# Mutating a nanobody against a ribosome-associated protein

The target was a ribosome-associated protein from the Terrabacteria group, possibly just one domain of it.

Target sequence: MDNKILIKNEIRLDQFLKWCRVATTGGQSKYYILNNMVRVNKISENRRSRKLKNGDLVDIENIGSFLVVSRTEDL

Starting nanobody (VHH): QVQLVESGGGLVQAGGSLRLSCAASGFTSSYIYMGWYRQAPGKQRELVAAITSNGRTNYADFVKGRFTISRGNAKNTVYLQMNSLSVEDTAVYYCATDIYDSRTSKVETYWGQGTQVTVSS

Here is the predicted structure of the unmutated complex.
């Protein structure tokens, strides 16, 4: 799986975990976020609604690191 | 092979300053983040400061404006200026970098060997 994750615009953190298939359900996505397993740009993030944009780095404990890539300026 | 070499650690009195340097080599692509972590005895390693290849910075809350991360003229060098040091800042300081490797399609993190900072009262 490529750890550069293409998105169209902004995406919520909980939606992102499903989009990149780290989580298969909303419940699993919520579990990762609320159990301090997720960092955005090196800082712990526990808000499911955190907006992600081009250049954000998402670290998920025991899974990997994912770079958010957007082409919004080309739309 | 990616290599990170820290320097600038040492013994300093409380209220003093130190400047840490990290020289990185062996990159096959530009880094996403490069930065500094620290680990004190009996504690977990924690972020101190990080900077992107285009200059955006993030600091841990405990920094409180006392430390400044910056890049050197070469894109593979970063510095940590540490001012107003206190005994609680005593730790091993590690340089780290996150790099997307197009050959593996993965983000990898590489670590230096660490440099000791000791703050005496």
């Amino acid at each position: 799986m490529d750890n550069k994750i293409l998105i169209k615009n902004e995406i919520r953190l909980d939606q992102f975990l499903k989009w990149c298939r780290v989580a298969t359900t909303g419940g699993q996505s919520k579990y990762y976020i609320l159990n301090n397993m997720v960092r955005v740009n090196k800082i712990s993030e526990n808000r499911r609604s955190r907006k992600l944009k081009n250049g954000d780095l998402v670290d998920i404990e025991n899974i990997g690191s994912f770079l958010v890539v957007s082409r919004t300026e080309d739309l | 092979q990616v290599q990170l070499v820290e320097s600038g650690g040492g013994l300093v009195q409380a209220g003093g300053s130190l400047r840490l340097s990290c020289a990185a080599s062996g990159f096959t692509s530009s880094y996403i983040y490069m930065g500094w972590y620290r680990q004190a005895p009996g504690k977990q390693r924690e972020l101190v400061a990080a900077i992107t290849s285009n200059g955006r910075t993030n600091y841990a809350d405990f920094v409180k404006g006392r430390f400044t991360i910056s890049r050197g003229n070469a894109k593979n060098t970063v510095y940590l200026q540490m001012n107003s040091l206190s005994v609680e800042d005593t730790a091993v300081y590690y340089c780290a970098t996150d790099i997307y490797d197009s050959r593996t399609s993965k983000v990898e993190t590489y670590w230096g060997q660490g440099t000791q900072v000791t703050v005496s009262s």

The site combined strand residues of the target, including K4, L57, S65 and L67, with its loop residues D2, N3, N41 and K42. Numbering runs sequentially along each chain and follows no antibody scheme.

Every structure and outcome here reflects a computed view of the interface, and none was measured in a laboratory. Each step mutated the best design so far, called the reference, and was compared with it.

## 1. A50->T

Binder A50, in CDR2, grazed target K42. The mutation was predicted to weaken binding greatly, and it was discarded. The variant could not be placed reliably on the target, so no contacts were available to explain the loss.

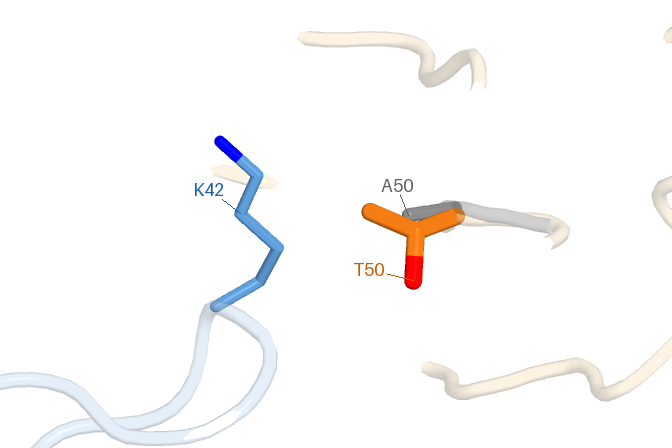
A50->T laid onto the reference pose beside target K42, with the old side chain gray, the new one orange and target residues blue. The close-ups each come from a single predicted structure, whose polar contacts are dashed; the discussion ignores those that don't recur across predictions.

## 2. Y33->W

Binder Y33, in CDR1, hydrogen-bonded to target N41 and rested against N41, K42 and L57. Predicted binding was sharply reduced, so tyrosine stayed. No dependable binding arrangement emerged. The larger ring may have been hard to accommodate in this sequence background.

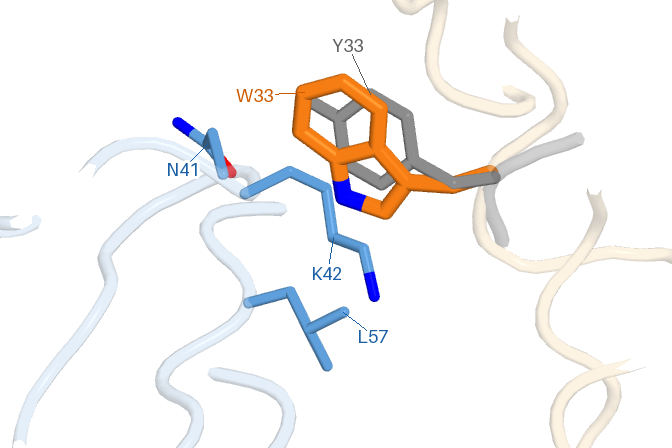
Y33->W with target N41, K42 and L57.

## 3. Y100->R

Binder Y100, in CDR3, hydrogen-bonded to target D2 and lay against K4. Arginine was expected to reduce affinity greatly and was dropped. The binder's position became uncertain. Although arginine could pair with D2, it may have been repelled by K4 or lacked the packing that a ring provides.

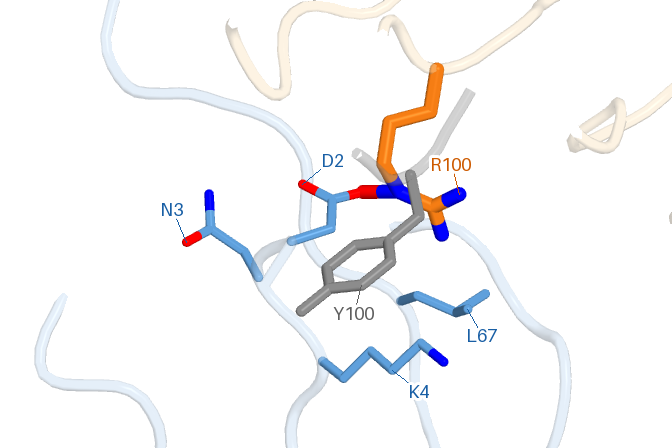
Y100->R with target D2, N3, K4 and L67.

## 4. Y33->V, A50->E and R56->H

Binder Y33 contacted target N41, K42 and L57, while A50 brushed target K42 and R56 sat near the similarly charged target K53. Together, the mutations were predicted to weaken binding severely, and none was kept. No clear complex formed in the model. Loss of the aromatic ring was one plausible cause, but the effects could not be separated.

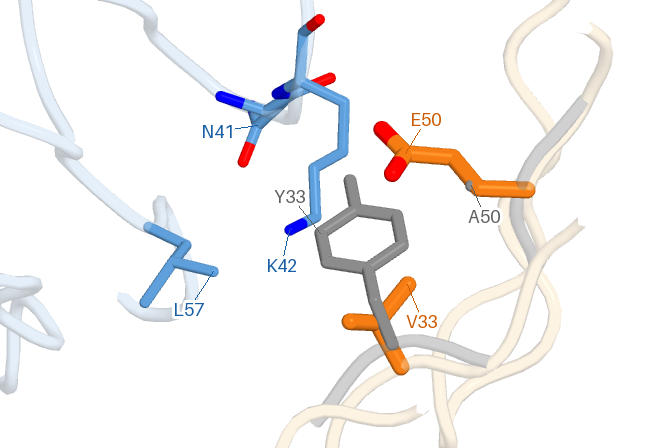
Y33->V and A50->E laid onto the reference pose, with target N41, K42 and L57.

## 5. I32->L, Y59->R and D98->N

Binder I32 lay against target L57 and L67, and Y59 lightly touched target I43. Binder D98 formed a salt bridge with target K42 and contacted L57. Predicted binding was greatly reduced, leaving the starting design as the reference. The variant had no reliable placement. Neutralizing D98 would remove the salt bridge, though the other mutations may also have contributed.

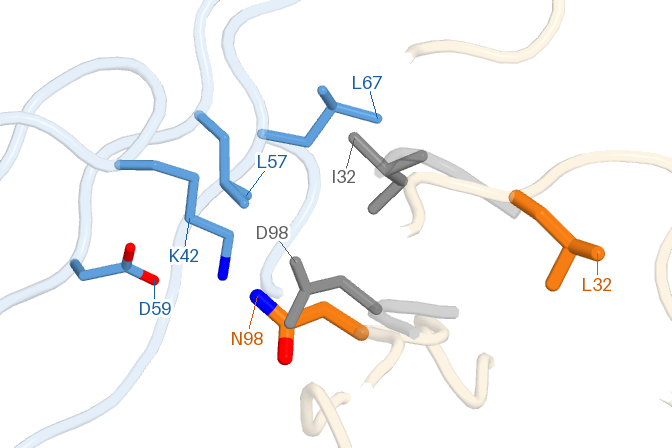
I32->L and D98->N laid onto the reference pose, with target K42, L57, D59 and L67.

## 6. Y33->W, T52->S and S105->G

Binder Y33 touched target N41, K42 and L57, whereas T52 had no consistent partner. Binder S105 contacted target D2 and shared a backbone-to-backbone hydrogen bond with N3. The combination was predicted to strengthen binding, and all three mutations entered the reference.

W33 preserved the tyrosine's contacts, and G105 kept only the backbone bond. Binder R56 gained a salt bridge to target D56, A50 settled against target K42, and Y100 against target D2. Framework Y37 lost its hydrogen bond to target K42. Since Y33->W alone had fared badly, one or both of the smaller residues probably helped accommodate tryptophan, perhaps by giving it room or letting a loop adjust.

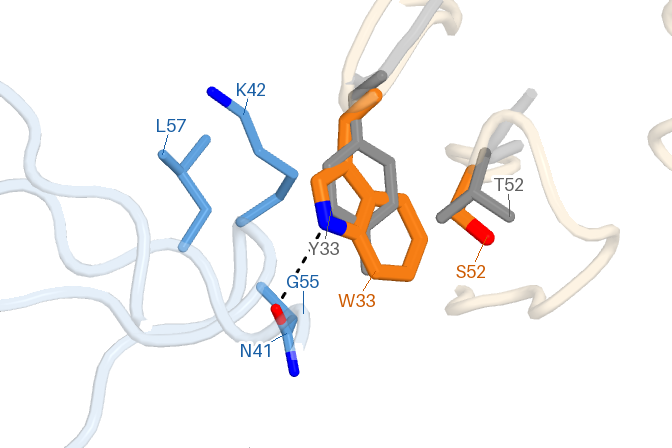
Y33->W and T52->S with target N41, K42, G55 and L57.

## 7. V107->I

Binder V107, in CDR3, rested against target L57 and S65. Isoleucine was expected to enhance affinity and was carried forward. I107 contacted target N3, S65, F66 and L67, and its backbone hydrogen-bonded to N3. It no longer touched L57, and binder I32 lost contact with L67. The additional carbon probably let the side chain cover more of this partly hydrophobic strand.

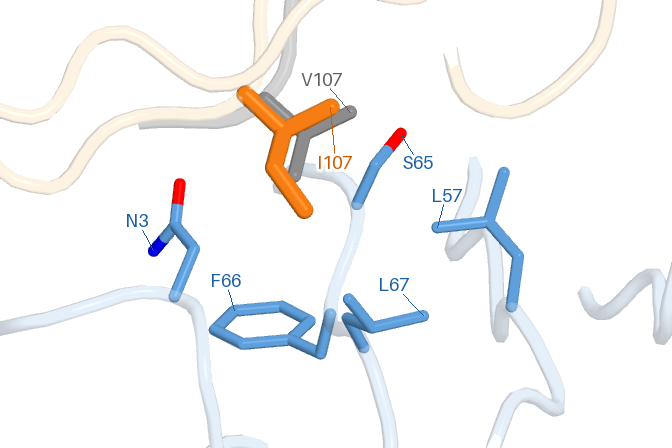
V107->I with target N3, L57, S65, F66 and L67.

## 8. S30->N, K106->Q and E108->P

Binder K106 hydrogen-bonded to the backbone of target M1, while S30 and E108 made no lasting contacts. Predicted binding was much reduced, and the set was rejected. The binder shifted, Q106 had no steady partner, I107 lost its bond to target N3, and N30 just reached target L75. Proline may have distorted CDR3, but this step did not isolate it.

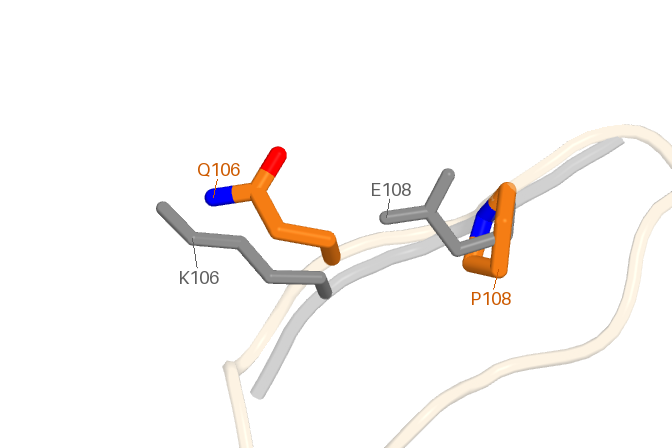
K106->Q and E108->P, with the old binder laid onto the new pose.

## 9. D98->V

Binder D98, in CDR3, paired with the positive charge of target K42 and touched L57. Valine was predicted to weaken binding drastically, so aspartate remained. No trustworthy pose was found. As with the asparagine in step 5, the negative charge was gone, suggesting that the salt bridge anchored the interface.

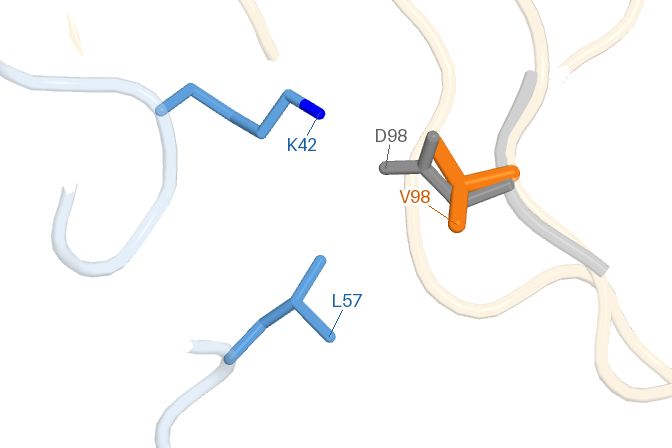
D98->V laid onto the reference pose, with target K42 and L57.

## 10. K106->Q

Binder K106 donated a hydrogen bond to the backbone of target M1. Glutamine alone was expected to reduce affinity and was not adopted. Q106 kept that bond and added one to target N3, but I107 lost its backbone bond to N3, and binder R56 came near the like charge of target K53. The new hydrogen bond may have displaced a more useful one.

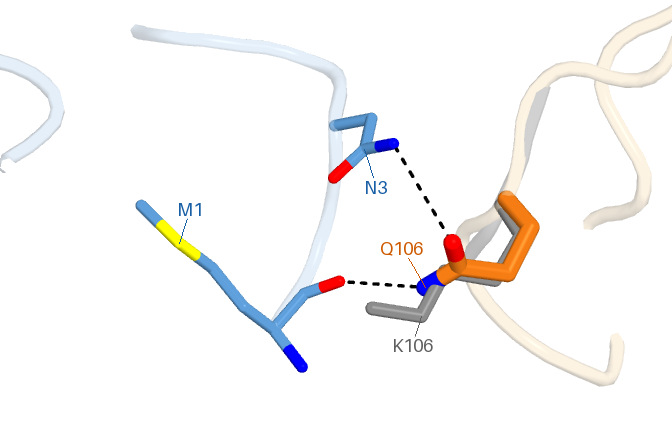
K106->Q with target M1 and N3.

## 11. I107->N

Binder I107 lay across target N3, S65, F66 and L67. With asparagine, predicted binding was steeply reduced, and isoleucine was retained. The model could not settle on a complex. A polar amide of similar size probably could not replace the hydrophobic packing of isoleucine or valine.

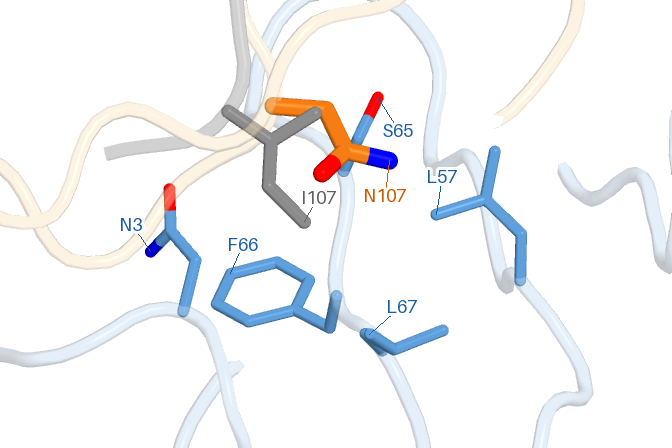
I107->N laid onto the reference pose, with target N3, L57, S65, F66 and L67.

## 12. N54->T

Binder N54, in CDR2, had no persistent contact with the target. Predicted binding was essentially unchanged, and the reference stood. T54 also stayed clear of the target, which probably explains the tolerance, although binder R56 drew near target K53.

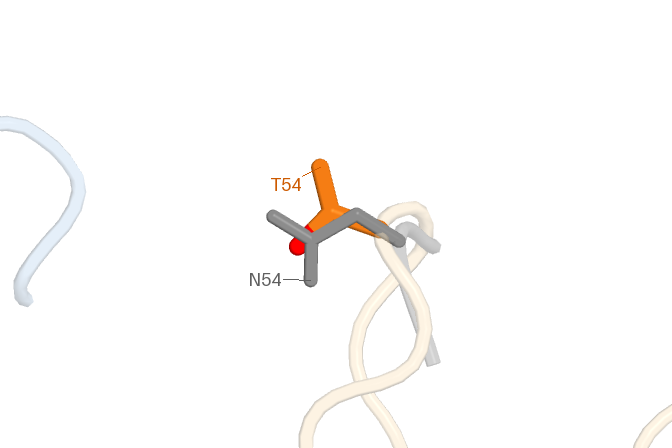
N54->T, with no target residue close enough to draw.

## 13. S30->N

Binder S30, in CDR1, lacked a regular partner on the target. The mutation was expected to leave affinity about the same and was not kept. N30 made no steady contact either. Together with step 10, this suggested that the larger loss in step 8 involved E108->P or an interaction among the mutations.

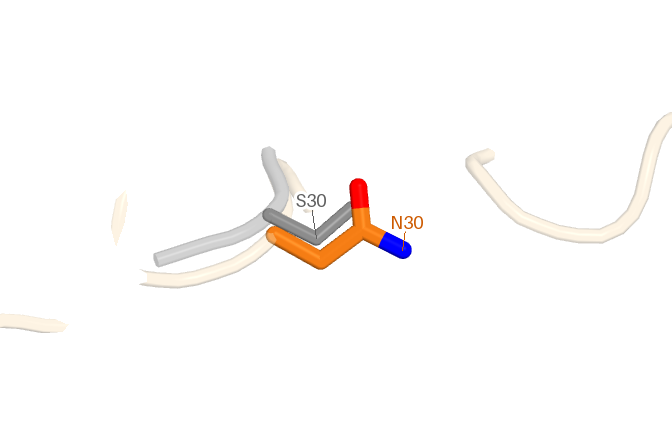
S30->N, with no target residue within drawing range.

## 14. A50->V

Binder A50 now sat against target K42. Valine left predicted binding roughly unchanged, so alanine stayed. V50 made the same contact. Valine and threonine are similar in shape, so the loss in step 1 may have reflected polarity or the different sequence background more than bulk.

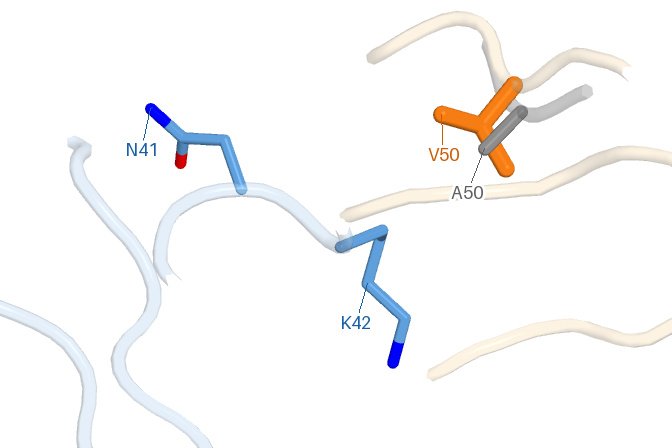
A50->V with target N41 and K42.

## 15. A50->Q, D98->W and K106->M

Binder A50 touched target K42, D98 formed the salt bridge to it, and K106 bonded to the backbone of target M1. The trio was expected to reduce affinity greatly and was discarded. Its placement was unreliable. Losing the salt bridge would fit step 9, although any of the three mutations could have contributed.

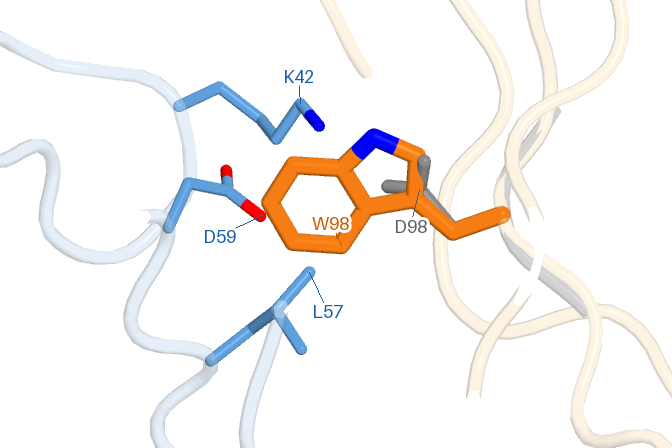
D98->W laid onto the reference pose, with target K42, L57 and D59.

## 16. Y59->W

Binder Y59, in CDR2, made glancing contact with target I43. Predicted binding was about the same with tryptophan, and the reference was retained. W59 touched I43 only faintly too, so the larger ring apparently found little additional surface to cover.

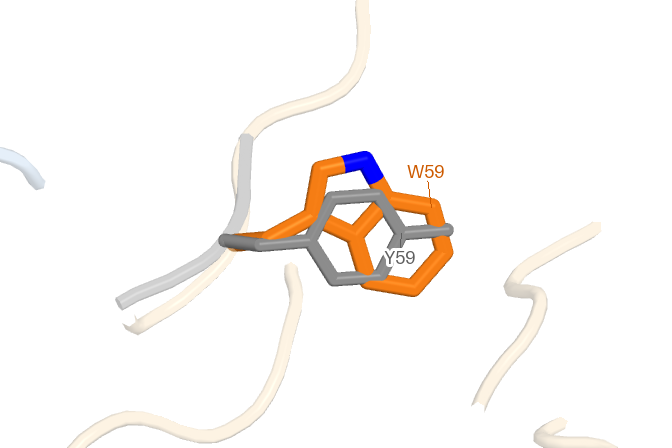
Y59->W, with no target residue near enough to show.

## 17. K106->F

Binder K106 reached the backbone of target M1 through a hydrogen bond. Phenylalanine was predicted to weaken binding greatly and was rejected. F106 only skimmed target M1 and N3, though binder I32 regained contact with target L67. The ring cannot donate that hydrogen bond, which may explain why the loss was larger than with glutamine.

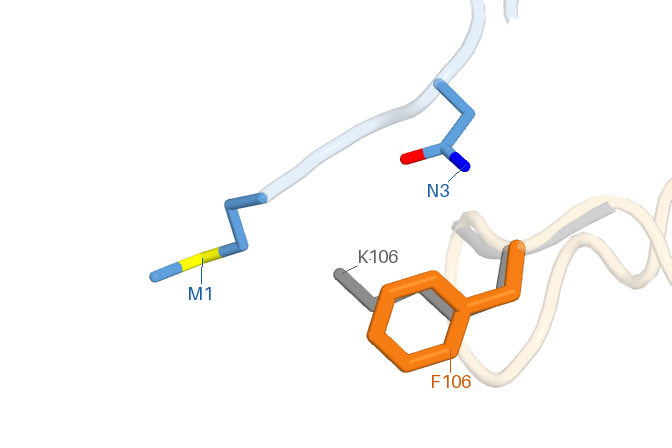
K106->F with target M1 and N3.

## The resulting design

The best design was the reference from step 7, carrying Y33->W, T52->S, S105->G and V107->I. Its predicted binding was greatly improved over the start, and its interface was modelled with confidence.

Final sequence: QVQLVESGGGLVQAGGSLRLSCAASGFTSSYIWMGWYRQAPGKQRELVAAISSNGRTNYADFVKGRFTISRGNAKNTVYLQMNSLSVEDTAVYYCATDIYDSRTGKIETYWGQGTQVTVSS

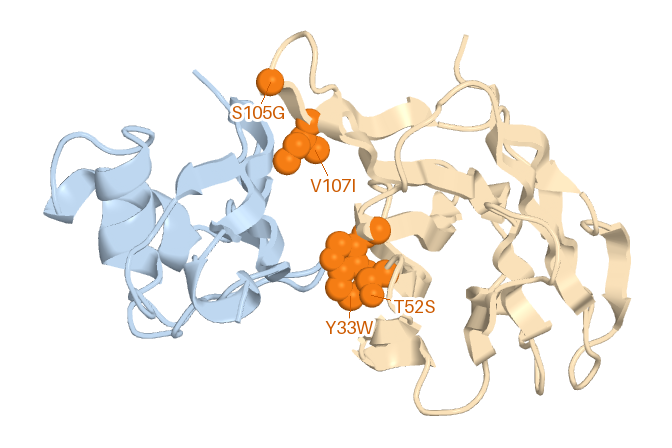
The whole final complex, with the target pale blue, the binder pale orange and side chains that differ from the start as orange spheres.

## What this target wants from a binder

The predictions favored a negative charge at binder position 98, facing target K42. Every variant lacking D98 fared far worse. Binder W33, L47 and A50 also surrounded that lysine, with position 50 accepting the small nonpolar alanine or valine. An aromatic residue at 33 suited target N41 and L57, but tryptophan was favored only in the design that also carried S52 and G105. In CDR2, R56 paired with target D56, and N58 bonded to the backbone of target N41, though neither was tested alone.

Along the target's N-terminus, the predictions favored tyrosine at binder position 100, lysine at 106, and backbone hydrogen bonds from 105 and 107 to target N3. Position 107 did best with a hydrophobic side chain against target S65, F66 and L67, with isoleucine ahead of valine.

The predictions argued against removing the charge at 98, and against arginine at 100, glutamine or phenylalanine at 106, asparagine at 107 and, at least in the starting background, threonine at 50. Proline at 108 remained suspect. The substitutions tried singly at the peripheral binder positions 30, 54 and 59 were tolerated but offered no predicted gain.